Nanobody variants against a cyanobacterial response regulator

The starting design is a nanobody that lays its three CDR loops and part of its framework against a mostly helical patch of its target. That target comes from a Cyanobacteriota response regulator with a CheY-like receiver domain and a winged-helix DNA-binding domain.

Target sequence: MSQILIVEDSKLEADKLKKCLEGQGFSILVVTSGEEAEIRLKTFKPNLIVLDVILPGESGFELCRKLKTEPATQSIPIVIYSTKDKQIDRTWGDMSGADAYLSKTVDEPTLLQTVNRLLG

Starting design: EVQVVESGGGLVQPGGSLRLSCAASGFTFQDGKNDSAWYRQAPGNQHERVALIFSNGYWHYPDSVKGRFTISRDNAKNTGYLQMNSLKSEDTAVYYCARGIFSYSSDPLSVYWGQGTQVTVSS

The two are predicted to dock like this:
């Protein structure tokens, strides 16, 4: 059973993501900040991270870069899932090491296809 | 002003090798915040990141090039490199260097691009 960490400070958005992904049989943990994510990642090794870049404190871009530059977390696929979907935001996600960048406007099949591809 | 210039592209046979260079100037070094990447775009396709190296030396490659491409840098010359081995026809594209400078603030990074250099793999 693949384990997914969701980093999302909006309860509404986190609940939507969790329901969608649990419907596919994934085990889900939700955290609400980059700092909380870093703490959990010391003892929890997910197969994939879904990450919003709009977070309290540290931005999701900086978190993504931090995780991709640490040996313990470098190999974990990261999908950025955000309302920030301009070309400049996508470039920032890319340069931070994200494995995919999805707008929150994409449909559920597109999200699931991306997650399954990276878990592959 | 920041300038990024690629070089080293050309025509090569399948199985051959090329080394691309990315010379940058016009920016101030900042510890831990100056990352480099290579992208490519073939006609009719979207941009694909083929290599990323962070300022601390950690790197990432997509499966399509992993084991064949190696990104590196020479900080003294402010120059990045992409070594491409075992080239295939599907590697034919314009290759772009990107240099990123991450901000400590809520504003993310500034990204600077070169003009691109053509790589053609043809028998």
């Amino acid at each position: 059973m693949s384990q997914i960490l969701i980093v999302e400070d909006s309860k509404l958005e986190a609940d939507k993501l969790k329901k969608c992904l649990e419907g596919q049989g994934f085990s889900i943990l939700v955290v609400t900040s980059g700092e909380e994510a870093e703490i959990r990642l010391k003892t929890f090794k997910p197969n994939l991270i879904v990450l919003d870049v709009i977070l309290p404190g540290e931005s999701g871009f900086e978190l993504c870069r931090k995780l991709k530059t640490e040996p313990a977390t470098q190999s974990i696929p990261i999908v950025i899932y955000s309302t920030k979907d301009k070309q400049i935001d996508r470039t920032w996600g890319d340069m931070s090491g994200a494995d995919a960048y999805l707008s929150k406007t994409v449909d559920e099949p597109t999200l699931l296809q991306t997650v399954n591809r990276l878990l592959g | 002003e920041v300038q990024v210039v690629e070089s080293g592209g050309g025509l090569v046979q399948p199985g051959g090798s090329l080394r691309l260079s990315c010379a940058a100037s016009g920016f101030t070094f900042q510890d831990g915040k100056n990352d480099s990447a290579w992208y490519r775009q073939a006609p009719g396709n979207q941009h694909e990141r083929v290599a990323l190296i962070f300022s601390n030396g950690y790197w990432h490659y997509p499966d399509s090039v992993k084991g064949r491409f190696t990104i590196s840098r020479d900080n003294a010359k402010n120059t990045g490199y992409l070594q491409m081995n075992s080239l295939k026809s599907e590697d034919t594209a314009v290759y772009y260097c990107a240099r990123g400078i991450f901000s400590y603030s809520s504003d993310p990074l500034s990204v600077y691009w070169g003009q691109g250099t053509q790589v053609t793999v043809s028998s």

All structures here are modeled, and their implications for binding are predictions that no experiment has checked. Residues are numbered sequentially along each chain, not by an antibody scheme.

Binder residues Ala37, Leu52 and Leu109 gather around target Met95, while Pro108 and Leu109 meet target Trp92 and Val111 rests on target Thr91. In CDR2, Phe54 lies across target Arg65, Lys68, Thr69 and Ser96. Binder Asp35 forms a salt bridge with target Arg65, and framework residues Tyr39 and Arg49 hydrogen-bond to target Asp94. This design is the initial running best, and every edit is to the binder.

The first variant changes Ala37 to Ser, Phe54 to Met, Arg99 to Asn and Leu109 to Phe, and is predicted to bind far worse. It has no reliable placement on the target, so its new contacts are unknown. The edits remove the broadly packed ring at 54 and alter three neighbors of target Met95, though Arg99 only grazes that residue. No single edit can be blamed.

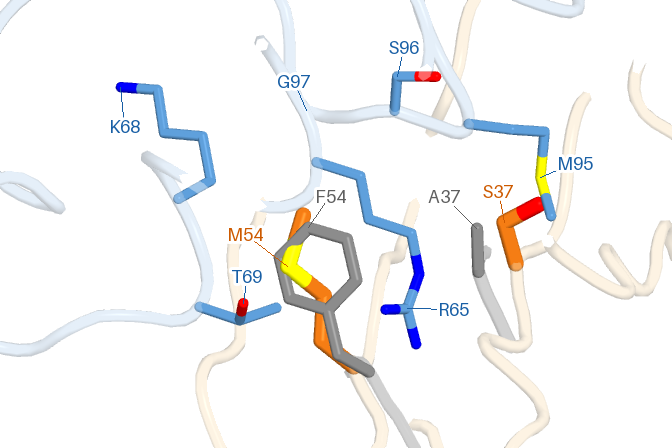
Phe54 to Met and Ala37 to Ser are shown near target Arg65, Lys68, Thr69 and Met95, with old side chains gray, new ones orange and target residues blue. These views use one predicted model apiece and draw its polar contacts as dashes; the description keeps to bonds found in a majority of the models.

With Phe102 to Leu and Pro108 to Glu, the nanobody is predicted to bind about as well as before. It sits differently, however. Position 102 leaves target Arg65 and Ser96 for target Ile54, and position 108 trades packing on target Trp92 for a salt bridge with target Lys86. The new pairings make chemical sense but seem only to offset those lost, and the starting design stays.

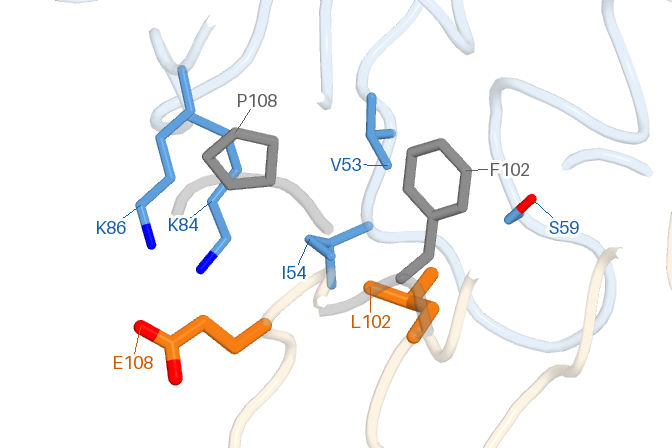
Phe102 to Leu and Pro108 to Glu appear with target Ile54 and Lys86, the old binder overlaid on the new pose.

Changing Phe54 to Ile and Val111 to Ala gives a variant predicted to bind far worse. No dependable pose emerges. Branched isoleucine may not cover the surface around target Lys68 and Thr69 as a flat ring does, and alanine has less reach toward target Thr91. Staying hydrophobic is apparently not enough.

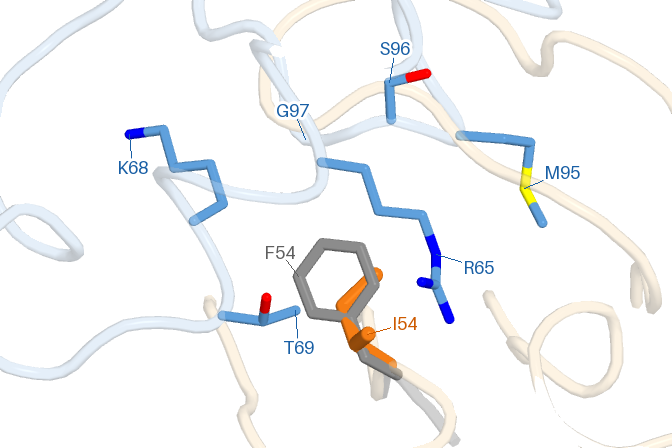
Phe54 to Ile is overlaid on the earlier pose beside target Arg65, Lys68, Thr69 and Ser96.

A variant carrying Asp35 to Tyr and Arg99 to Tyr is predicted to bind much worse, and cannot be placed with confidence. Neutral tyrosine cannot replace the salt bridge from Asp35 to target Arg65, and a ring at 99 might crowd target Met95. Either effect could contribute.

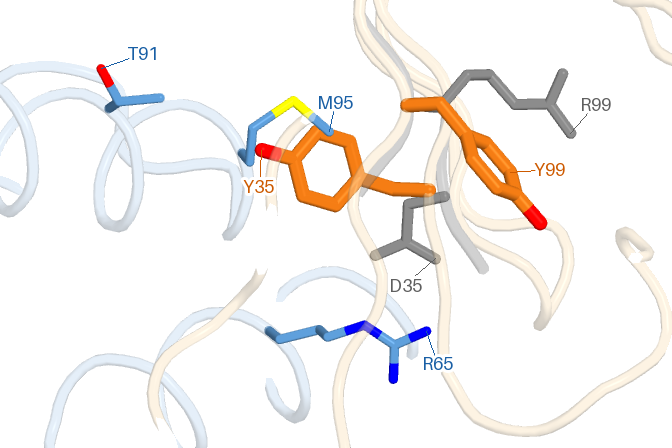
Asp35 to Tyr and Arg99 to Tyr are overlaid on the earlier pose with target Arg65, Thr91 and Met95.

When Ala37 to Ile is paired with Val111 to Phe, the design is predicted to bind worse. The original small side chains fit against target Met95 and Thr91, respectively. Their larger replacements may lack room, although the pose is too uncertain to confirm this.

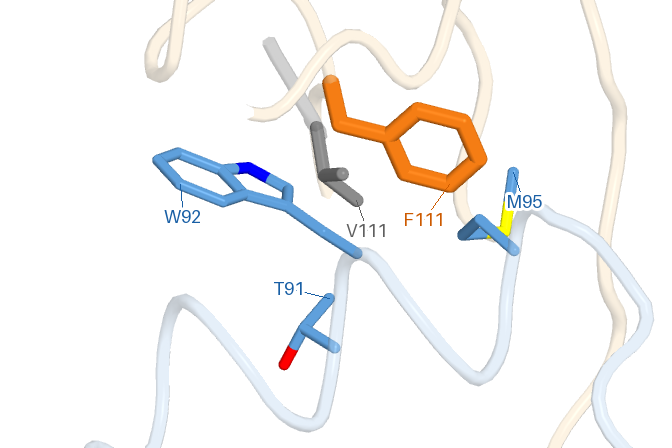
Val111 to Phe is overlaid on the earlier pose near target Thr91, Trp92 and Met95.

The next variant combines Phe54 to Gly, Asn56 to Arg, Tyr58 to Trp and Leu109 to Arg, and is predicted to bind far worse. All three original CDR2 residues touch target Thr69, while Leu109 lies against target Trp92 and Met95. The variant finds no convincing pose. Removing the ring at 54 and bringing a charge to a nonpolar patch are both plausible causes.

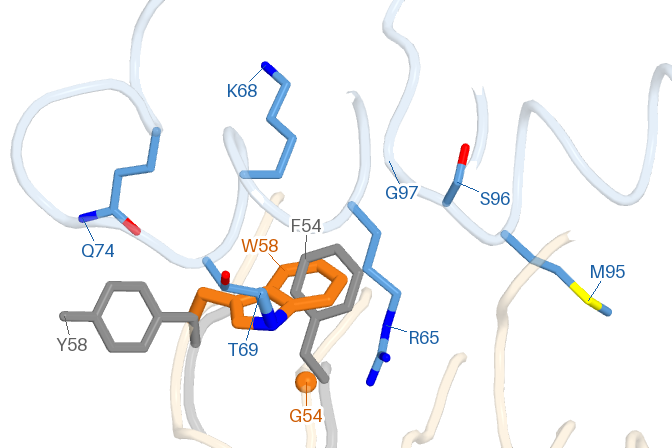
Tyr58 to Trp and Phe54 to Gly are shown with target Arg65, Lys68, Thr69 and Gln74.

With Asn56 to Tyr and Tyr58 to Ser, the nanobody is predicted to bind better, and becomes the running best. Position 56 gives up its hydrogen bond and packing with target Thr69 and has no lasting partner. Position 58 exchanges packing on target Thr69, Glu70, Pro71 and Gln74 for a hydrogen bond to the backbone of target Lys68. Elsewhere, CDR3 gains hydrogen bonds to target Arg65 and Glu62, while binder Ala37 and Leu52 lose their packing on target Met95 and binder Ser55 loses its bond to target Arg65. The small serine may let the interface resettle, but the two edits are not tested apart.

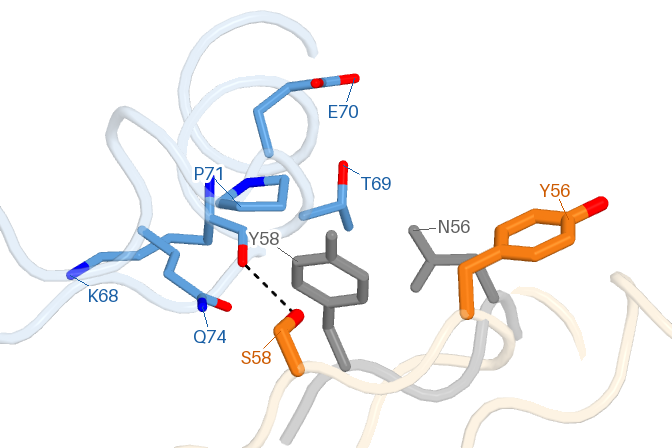
Tyr58 to Ser and Asn56 to Tyr appear beside target Lys68, Thr69, Pro71 and Gln74.

Built on that design, a variant with Gln30 to Ser, Lys33 to Tyr, Tyr56 to Asn and Leu109 to Phe is predicted to bind better. None of the four outgoing residues holds a stable contact in the preceding design. Now the pose shifts: Tyr33 lies against target Arg65, Asn56 recovers its contacts with target Thr69, and Phe109 covers target Trp92 and Met95. Ser30 remains unengaged. Binder Leu52 and Ser55 regain their partners, and Ser58 moves its hydrogen bond to the backbone of target Thr69. Added aromatic packing is a reasonable explanation, though the first variant shows that Phe109 does not guarantee a gain. All four edits carry forward.

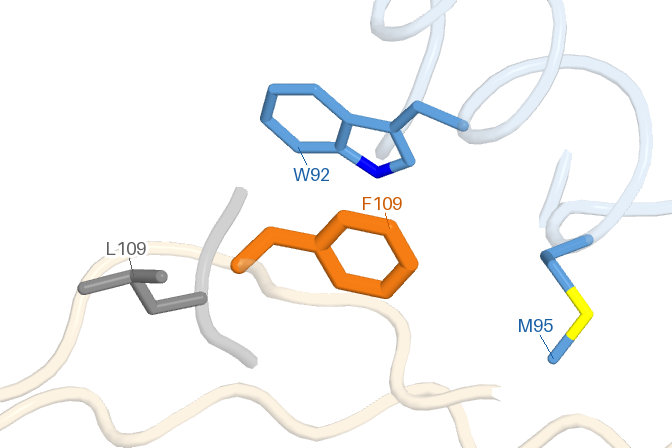
Leu109 to Phe is shown against target Trp92 and Met95, the old binder overlaid on the new pose.

Together, Tyr33 to Ile, His60 to Asn, Phe109 to Glu and Val111 to Ile yield a design predicted to bind far worse. Ile33 loses target Arg65, and Glu109 loses target Trp92 and Met95, a surface ill suited to a carboxylate. His60 touches target Lys68 and Gln74 and bonds to the backbone of the former, whereas Asn60 bonds to the backbone of target Gly97. Position 111 moves from target Thr91 to Trp92 and Met95, which apparently cannot compensate for three lost rings.

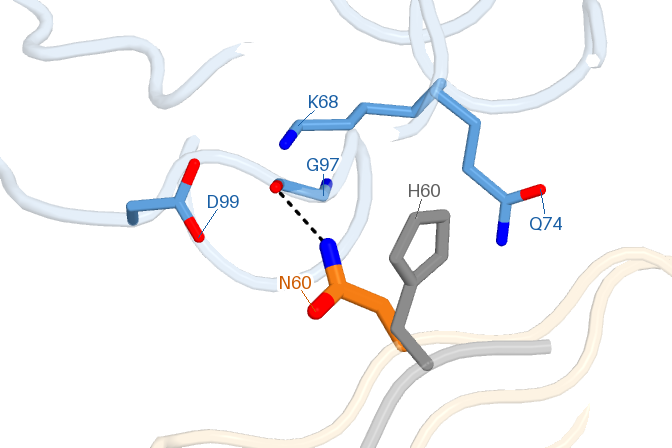
His60 to Asn is shown among target Lys68, Gln74, Gly97 and Asp99.

After the single edit Leu52 to His, the nanobody is predicted to bind far worse. Leucine presses against target Met95, while the histidine variant has no well-defined pose. Here the loss belongs to one position, and a likely reason is that a rigid, polar ring is a poor substitute for an aliphatic chain beside this methionine.

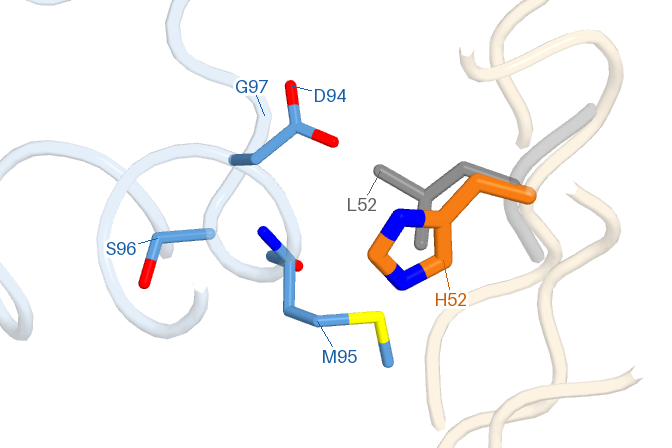
Leu52 to His is overlaid on the earlier pose near target Asp94, Met95 and Ser96.

A variant with Tyr33 to Lys, Gly100 to Asp, Phe102 to Met and Phe109 to Leu is predicted to bind much worse, and its placement is unresolved. It removes the rings that meet target Arg65, Trp92 and Met95. Yet the starting design holds a pose with Lys33 and Leu109, so the other edits may matter too. Gly100 only brushes target Met95, as Phe102 does target Glu62, but aspartate at 100 would add bulk and charge near the methionine.

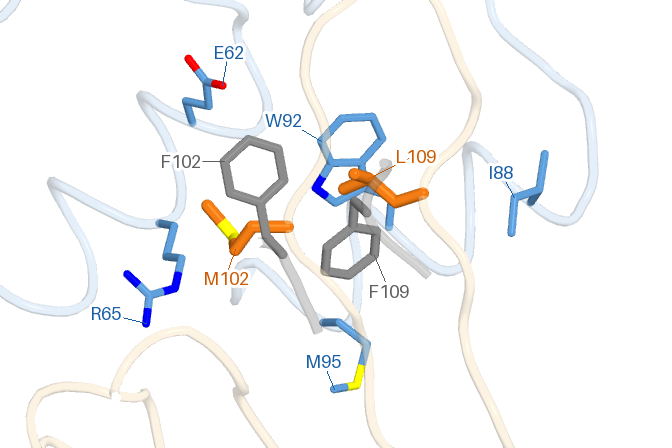
Phe109 to Leu and Phe102 to Met are overlaid on the earlier pose with target Glu62, Ile88, Trp92 and Met95.

With Pro108 to His alone, the design is predicted to bind better and becomes the running best. Neither residue keeps in contact with the target in this pose, and the one added interaction, binder Asp107 near target Glu62, should be repulsive. The contacts do not explain the gain. Replacing proline may relax the CDR3 backbone, but that is conjecture.

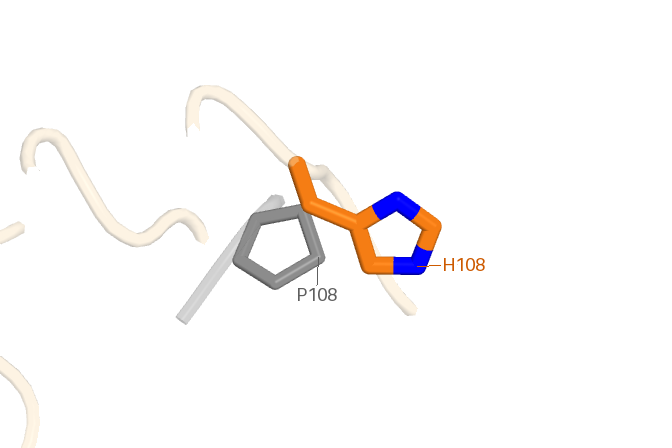
Pro108 to His is shown with no target residue near enough to draw.

The variant Ala37 to Tyr is predicted to bind worse. Alanine by now only skims target Met95, whereas tyrosine packs against it and hydrogen-bonds to its backbone. Binder Tyr39 and Val111 also reach the methionine, but binder Leu52 and Ala98 lose it. The large ring seems to displace a better arrangement, so new contacts need not mean a better interface.

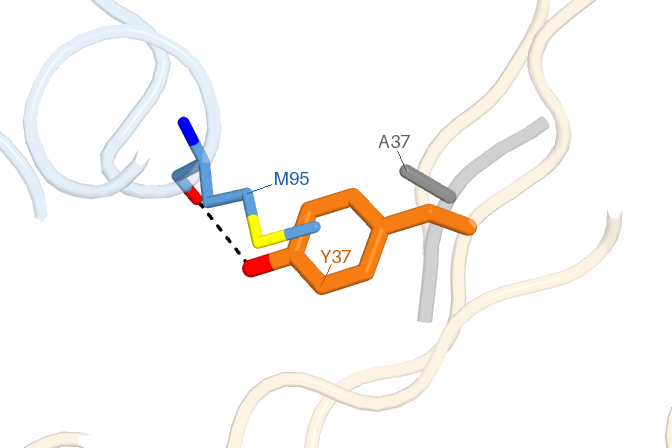
Ala37 to Tyr is shown beside target Met95.

Changing Phe109 to His produces a nanobody predicted to bind worse. In the running best, phenylalanine spans target Ile88, Trp92 and Met95, and histidine keeps only the tryptophan. Binder Tyr33 also loses a hydrogen bond to target Trp92, although Val111 picks up packing on target Trp92 and Met95. This isolated edit suggests that the patch prefers a larger, less polar ring.

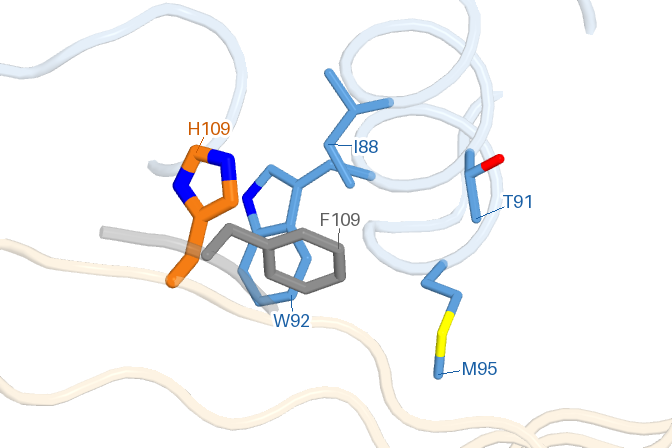
Phe109 to His appears with target Ile88, Thr91, Trp92 and Met95.

With Ser36 to Glu, predicted binding is essentially unchanged. Both side chains make only glancing contact with target Met95, which may be why the added charge is tolerated. Neighboring binder Ala37 gains packing on that methionine without a clear benefit, and the edit is not kept.

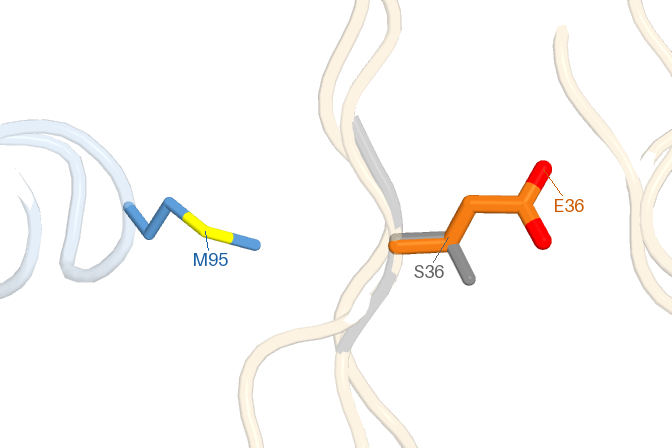
Ser36 to Glu is shown near target Met95.

The best design overall is therefore the one made by Pro108 to His, which also carries Gln30 to Ser, Lys33 to Tyr, Tyr58 to Ser and Leu109 to Phe. It is predicted to bind far better than the start, and its interface is modeled with confidence.

Final design: EVQVVESGGGLVQPGGSLRLSCAASGFTFSDGYNDSAWYRQAPGNQHERVALIFSNGSWHYPDSVKGRFTISRDNAKNTGYLQMNSLKSEDTAVYYCARGIFSYSSDHFSVYWGQGTQVTVSS

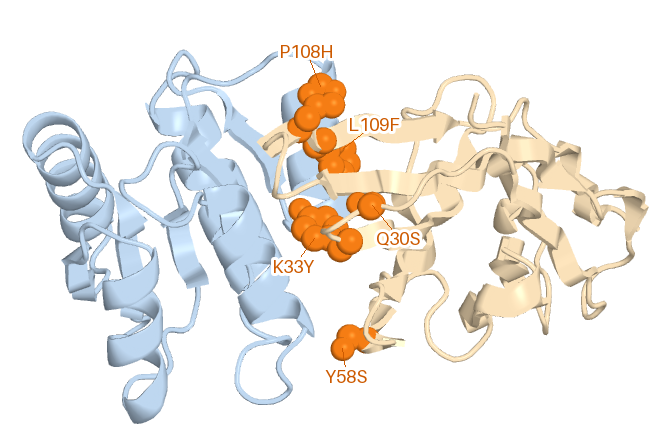
The whole final complex is shown with the target pale blue, the binder pale orange and the side chains that differ from the start as orange spheres.

The predictions favor a binder that covers target Met95, Trp92 and Ile88 with well-fitted nonpolar side chains. The clearest evidence is for aliphatic Leu52 and aromatic Phe109, with a small residue at binder position 37. Binder Ala98 and Val111 complete this packing, on target Met95 and Thr91 respectively. Histidine is favored over proline at binder position 108, without a direct contact to explain it.

Around that patch, the favored design meets target Arg65 with acidic Asp35, aromatic Tyr33 and the hydroxyl of Ser55, and meets target Asp94 with Tyr39 and basic Arg49. Binder Phe54 supplies a flat surface, while Ser58 and His60 hydrogen-bond to the backbone of target Thr69 and Lys68. These roles rest on modeled contacts and grouped edits, so they are less certain individually. The predictions argue against polar replacements at binder positions 52 and 109, against bulk at 37, and, more tentatively, against giving up the ring at 54 or the negative charge at 35.